The target is large ribosomal subunit protein bL17 from Acidithiobacillus ferrooxidans.

Target sequence: MRHRKSGKQLNRNSSHRQAMFANMMVSLFHHERIVTTLPKAKELRRFAEPMITLAKEATVAKRRLAFSRLRDRQAVVKLFDDLGPHYLARPGGYLRIVKYGFRAGDNAPLAIVELVDRQTAAAE

Starting minibinder sequence: DKAELVRLFEAFLDHYYLSPPSDQGRIARRYERKIRRAAARLPPSSAVRQKMLRIIDIMLELNQ

In silico complex, binder last:
Amino acid sequence: MRHRKSGKQLNRNSSHRQAMFANMMVSLFHHERIVTTLPKAKELRRFAEPMITLAKEATVAKRRLAFSRLRDRQAVVKLFDDLGPHYLARPGGYLRIVKYGFRAGDNAPLAIVELVDRQTAAAE
Amino acid sequence: DKAELVRLFEAFLDHYYLSPPSDQGRIARRYERKIRRAAARLPPSSAVRQKMLRIIDIMLELNQ
């Protein structure tokens, strides 16, 4: 049976991962294009796509939840004022992961993570 | 030399994303110098060198 009260244990790797992915989400929402490793890109998608889905309804409670996870007010504003409305009709799949290849022998290939169907300055 | 450049880039990405976005530009500029120095030890035709220099350019551009 799993230990229910392990919450007082400090898990440094889990805390670092949470902070890292929060920062990666903030960067992704701000720049709409970031570079990371492929494993991290796949994991980032698991965090970032639910955040965009959350932002489809701009309630006070949902904004507060988003801030608790992102800890960046500008990212929350961008998420709720722009990204959520933009993807309202899309049921998911808001991120595109492009393998940014390298020569053989690297176990952690690089990837570019982009938001799909965005109006970049070059597009419009 | 390839292994050094790859290790350096992995360290860069870890420090970069453990830092708030407001500090990421400073982190990127610090690592740019190290990455260009390590890349200069590889032939200009090296695919690893070309790719890493292109990626560091992209990341610096994002932080301007």
């Amino acid at each position: 049976m799993r230990h229910r009260k392990s919450g007082k244990q400090l898990n440094r790797n889990s805390s670092h991962r949470q902070a890292m992915f929060a920062n990666m989400m903030v960067s992704l929402f701000h720049h709409e294009r970031i570079v990371t490793t492929l494993p991290k890109a796949k994991e980032l998608r698991r965090f970032a796509e639910p955040m965009i889905t959350l932002a489809k309804e701009a309630t006070v409670a949902k904004r507060r939840l988003a801030f608790s996870r992102l800890r960046d007010r500008q990212a929350v504003v961008k998420l709720f004022d722009d990204l959520g409305p933009h993807y309202l009709a899309r049921p998911g799949g808001y991120l595109r992961i492009v393998k940014y290849g390298f020569r053989a022998g690297d176990n952690a290939p690089l990837a570019i993570v982009e938001l799909v169907d965005r109006q970049t300055a070059a597009a419009e | 030399d390839k292994a050094e450049l790859v290790r350096l880039f992995e360290a860069f990405l870890d420090h970069y994303y453990l830092s708030p976005p407001s500090d990421q530009g400073r982190i990127a500029r610090r690592y740019e110098r190290k990455i260009r120095r390590a890349a200069a030890r590889l032939p200009p035709s090296s695919a690893v060198r070309q790719k890493m220099l292109r990626i560091i350019d992209i990341m610096l551009e994002l932080n301007q």

The structures described here, and every conclusion about binding drawn from them, are computed rather than measured.

Carrying Val6Ala, the binder is predicted to bind better than the starting design. Val6, in the binder's first helix, makes no lasting contact with the target, whereas alanine rests against the target's loop residue Asn107. The smaller side chain may let the helix settle against this loop, although binder Lys51 loses a hydrogen bond to the backbone of target Gly101. This mutant becomes the running best.

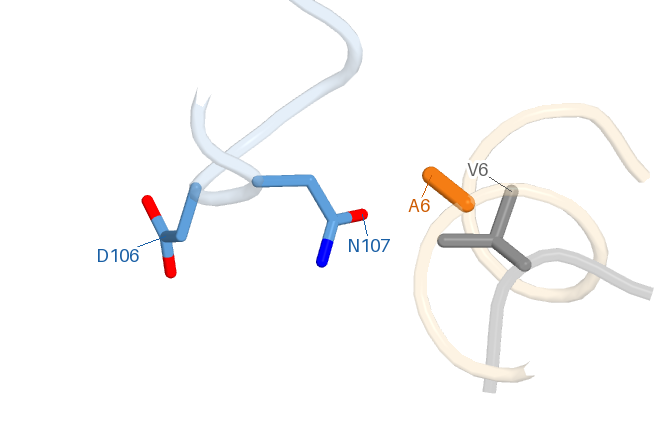
Val6Ala beside target Asp106 and Asn107, with the old side chain in gray, the new one in orange and target residues in blue. Each close-up shows one of several predicted models, with close polar atoms joined by dashes; the description keeps to bonds found in a majority of the models.

Leu62Arg weakens predicted binding. In the third helix, Leu62 lies against target His31 and hydrogen-bonds to it through its own backbone; arginine keeps neither interaction. Binder Glu61 takes over the contact with His31 and binder Ile58 meets target Arg33, but binder Met52 leaves target Leu110. A long, positive side chain may be poorly suited to the neighbourhood of Arg33. The edit is discarded.

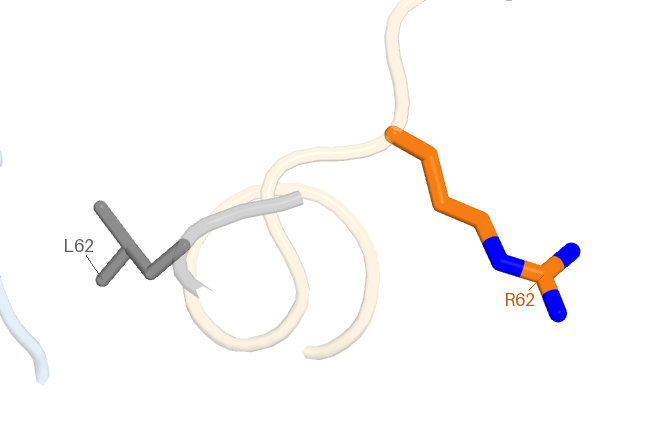
Leu62Arg, with the old binder laid onto the new pose and no target residue near enough to be drawn.

Together, Leu13Lys and Ile58Phe are expected to render the binder far less potent than the running best. Leu13, in the first helix, packs against the target's strand residue Thr36, while Ile58, in the third, only grazes target Arg33 and Val35. The mutant cannot be placed reliably on the target, so its contacts are unknown. Either a buried charge or an oversized ring could be responsible, and neither edit is kept.

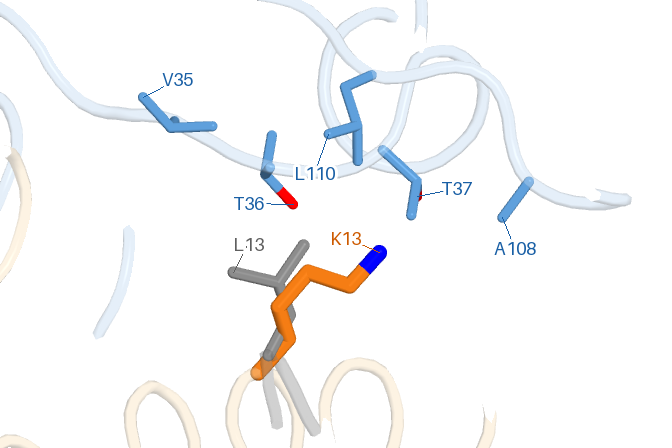
Leu13Lys with target Val35, Thr36, Thr37, Ala108 and Leu110.

What Lys2Arg, Phe9Asn and Arg54Lys jointly do is reduce predicted binding. Each position keeps its target partner: residue 2 brushes Ala104, residue 9 lies against Leu110 and residue 54 against Tyr100. Elsewhere, binder Ala6 and Met52 lose their contacts with target Asn107 and Leu110, respectively. Placing a polar amide against leucine is the least conservative change and a plausible cause, but it is not tested alone. The running best stands.

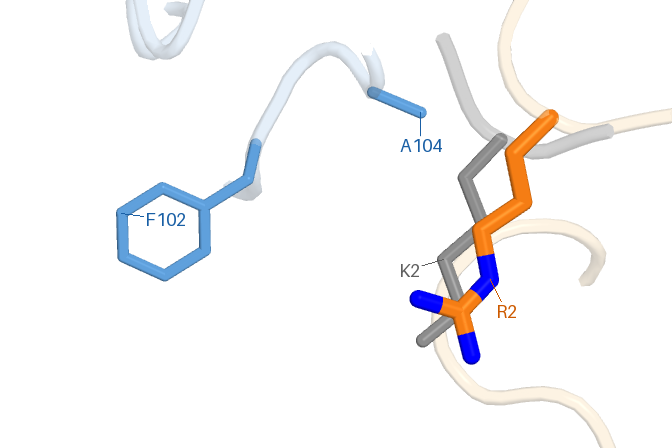
Lys2Arg near target Phe102 and Ala104.

The mutant combining Glu10Asn, Leu13Gln and Leu18Thr is computed to bind far less tightly than the running best. In the first helix, Glu10 originally contacts target Thr37, Leu13 meets Thr36, and Leu18 covers the target's helical residues His16 and Met20. After the edits, no dependable binding arrangement emerges. Making both leucines polar probably removes hydrophobic surface that seats the helix, and the set is dropped.

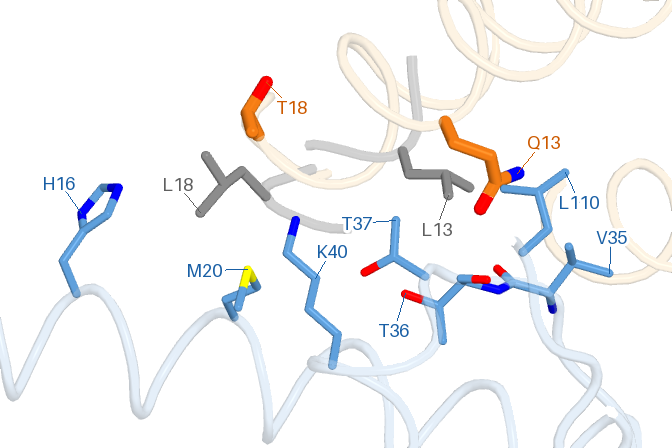
Leu13Gln and Leu18Thr among target residues including His16, Met20, Thr36 and Thr37.

Carrying Leu13Lys alone, the binder is severely impaired in predicted binding. Where leucine sat against target Thr36, lysine again leaves the complex without a trustworthy model. This edit is thus sufficient to explain the earlier loss alongside Ile58Phe, probably because it forces a charge into a sheltered site. Leu13 is retained.

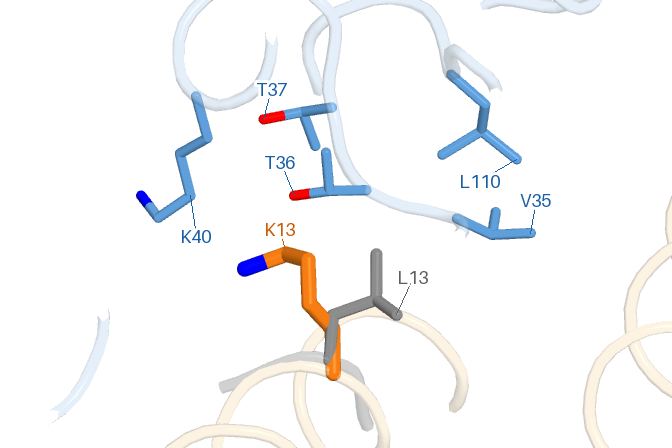
Leu13Lys with target Val35, Thr36, Thr37, Lys40 and Leu110.

Ala47Glu with Asn63His strengthens predicted binding. Neither original residue, at opposite ends of the third helix, engages the target consistently. Glu47 now lightly touches target Phe102, and His63 does the same at target His31. Such marginal contacts do not explain the gain or show which edit matters. Both pass into the running best.

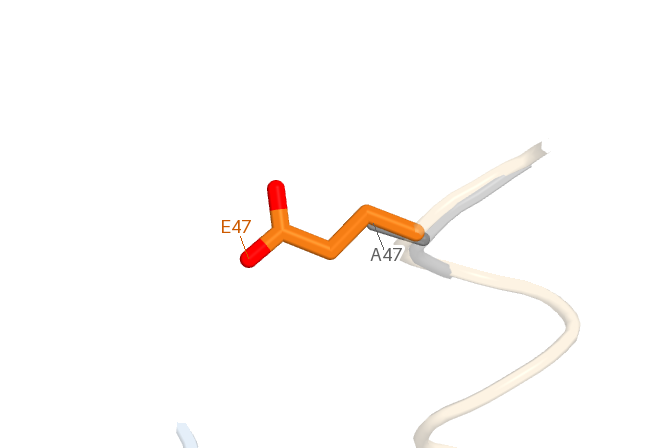
Ala47Glu, with no target residue near enough to be drawn.

Met52His leaves predicted binding about equal to that of the running best. In the current design, this third-helix methionine spans target Phe102 and Leu110. Histidine retains only Phe102, while binder Pro21 gains a contact with target Val26. The changes may offset one another, and methionine stays.

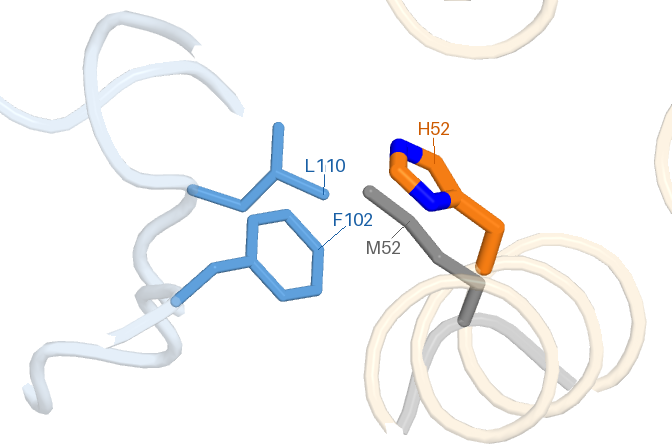
Met52His beside target Phe102 and Leu110.

The combined effect of Tyr31Trp, Ile55Ala and Leu62Gln is a large boost in predicted binding. Position 31, in the second helix, has no stable target contact before or after. Ile55 presses on target Val35, Tyr100 and Leu110, which alanine only skims. Gln62 preserves the contact with target His31 and adds a hydrogen bond to the backbone of target Arg33. Elsewhere, the backbone of binder Ala3 bonds to target Asn107, and binder Tyr17 and Pro21 reach target Met20 and Val26, respectively. Less bulk at position 55 may let the binder seat more closely while the neutral amide secures the helix end, but no single edit can be credited. All three are carried forward.

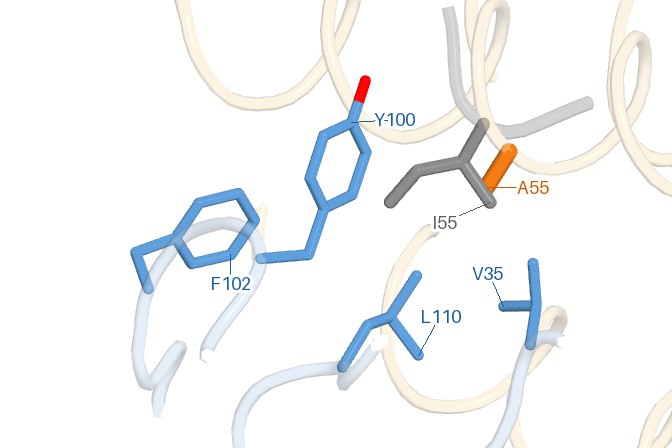
Ile55Ala with target Val35, Tyr100, Phe102 and Leu110.

The mutant with Ala3Ile, Leu13Ile and Tyr17Met is modelled as binding far less tightly than the running best. Ile3 loses the backbone hydrogen bond to target Asn107, whereas Ile13 keeps target Thr36 and adds Lys40. Met17 preserves tyrosine's packing against target Met20 and Met24 and its backbone bond to Asn23, but not its hydrogen bond to the backbone of target Val35. The two missing bonds could account for the decline, although the edits are confounded. None is adopted.

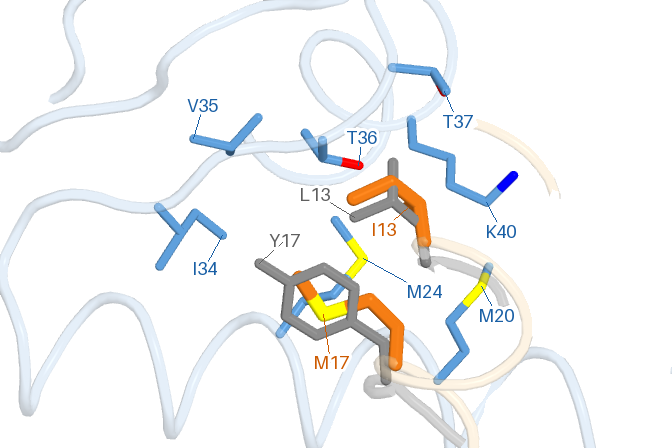
Tyr17Met and Leu13Ile among target residues including Met20, Met24, Val35, Thr36 and Lys40.

Carrying Phe9Val and Arg54Trp, the binder is impaired in predicted binding. Val9 still touches target Leu110. Trp54 keeps target Tyr100, replaces a like-charge approach to target Arg33 with packing, and reaches Ile112. Binder Glu10, however, loses contact with target Asn107. Valine may fill the space of the phenylalanine ring poorly, or tryptophan may be too bulky; added contacts alone do not ensure a gain. Both edits are set aside.

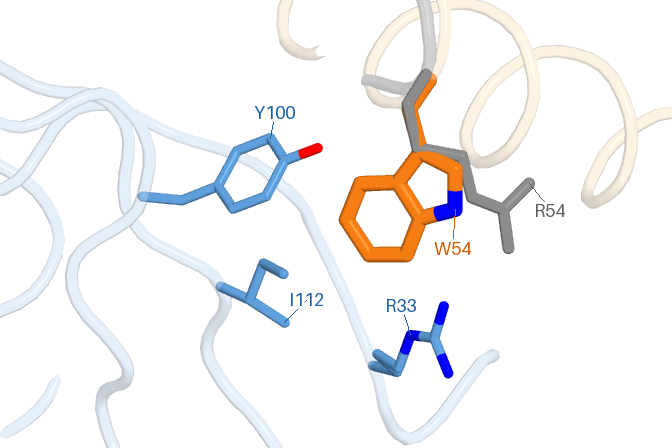
Arg54Trp with target Arg33, Tyr100 and Ile112.

Met52Leu leaves predicted binding essentially unchanged. Leucine, similarly hydrophobic, keeps target Leu110 and adds Phe102. Binder Ala6 also reaches Phe102 and binder Lys51 bonds to the backbone of target Gly101, but binder Ala3 and Glu10 both release target Asn107. The contacts seem merely redistributed, and the edit is not kept.

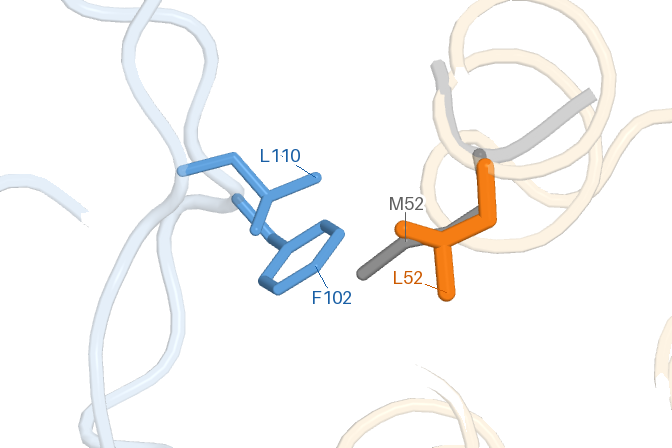
Met52Leu beside target Phe102 and Leu110.

Tyr17Trp is expected to render the binder about as potent as the running best. Tryptophan retains tyrosine's contacts with target Met20, Asn23 and Met24 and its hydrogen bond to the Val35 backbone. The larger ring extends to target Ser27 and Ile34, while binder Gln24 loses its hydrogen bond to Ser27. Either aromatic hydrogen-bond donor apparently serves, and tyrosine remains.

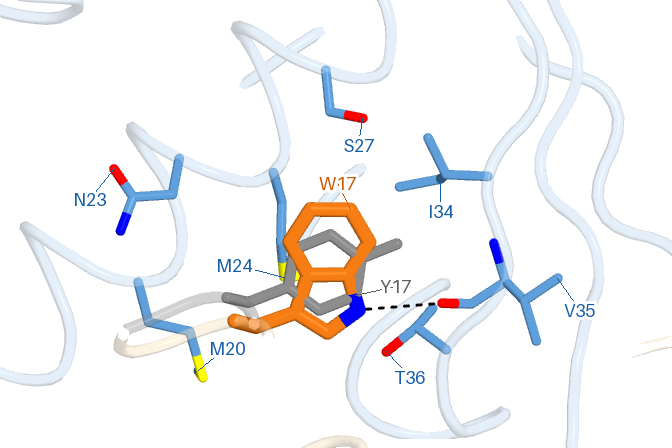
Tyr17Trp among target residues including Met20, Met24, Ser27, Ile34 and Val35.

What Arg54Asn does, in the prediction, is leave binding much as it was. Asparagine removes the positive charge near target Arg33, stays against target Tyr100 and adds a hydrogen bond to it. These seemingly favorable changes bring no clear gain, suggesting that the repulsion costs little. Arg54 is retained.

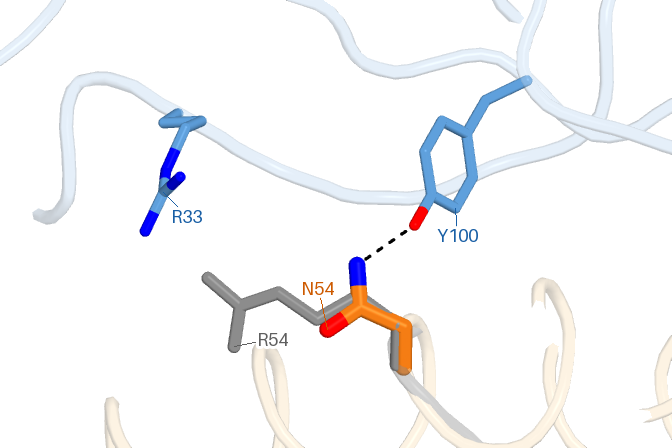
Arg54Asn beside target Arg33 and Tyr100.

The Tyr17Gln mutant is predicted to bind far less tightly than the running best. Glutamine keeps target Met20 and Asn23 and forms a hydrogen bond to target Lys40, but gives up Met24 and the bond to the Val35 backbone. Along the same helix, binder Ala3 loses target Asn107, and binder Glu10 loses target Thr37 and Ala108. With the methionine and tryptophan mutants, this suggests that position 17 needs a ring that both covers the two methionines and presents a donor to Val35. The edit is rejected.

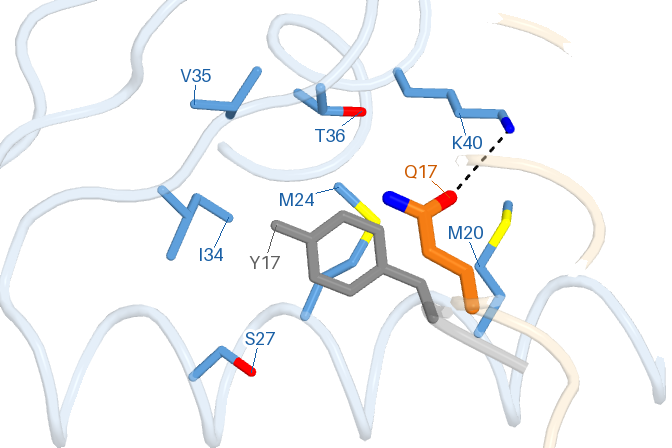
Tyr17Gln among target residues including Met20, Met24, Val35 and Lys40.

Carrying Met52His, the binder is now improved in predicted binding relative to the running best. Histidine rests against target Leu110 just as methionine does, so the contacts offer no explanation. The same edit was neutral before Tyr31Trp, Ile55Ala and Leu62Gln were adopted; possibly the smaller residue 55, one helical turn away, accommodates the ring. The edit is kept.

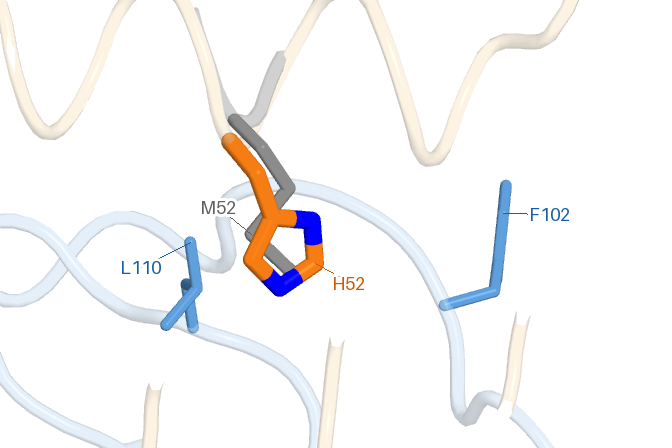
Met52His with target Phe102 and Leu110.

The best design overall combines Val6Ala, Tyr31Trp, Ala47Glu, Met52His, Ile55Ala, Leu62Gln and Asn63His, and is predicted to bind far better than the starting design.

Final sequence: DKAELARLFEAFLDHYYLSPPSDQGRIARRWERKIRRAAARLPPSSEVRQKHLRAIDIMLEQHQ

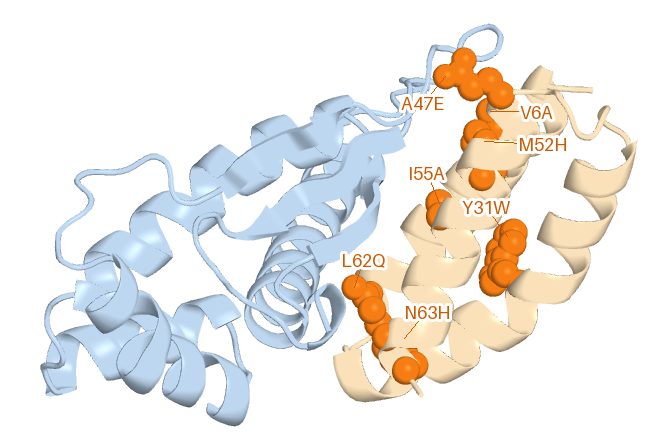
The final complex, with the target in pale blue, the binder in pale orange and side chains that differ from the start as orange spheres.

The predictions favor a binder anchored through its first helix, with leucine at position 13 against target Thr36 and an aromatic donor, tyrosine or tryptophan, at position 17 against target Met20, Met24 and the Val35 backbone. Binder Phe9 and Leu18 appear worth preserving as hydrophobic partners for target Leu110 and Met20, although they are changed only in combination. The salt bridge from binder Asp14 to target Lys40 is present at both start and finish but untested.

Around this anchor, the predictions favor alanine at binder position 6 and, in the final context, histidine at 52. Alanine at 55 and a neutral glutamine at 62 are supported as a group with Trp31, and Glu47 and His63 as a pair, while position 54 accepts arginine or asparagine. The clearest things to avoid are lysine at 13, arginine at 62 and a flexible amide in place of the ring at 17.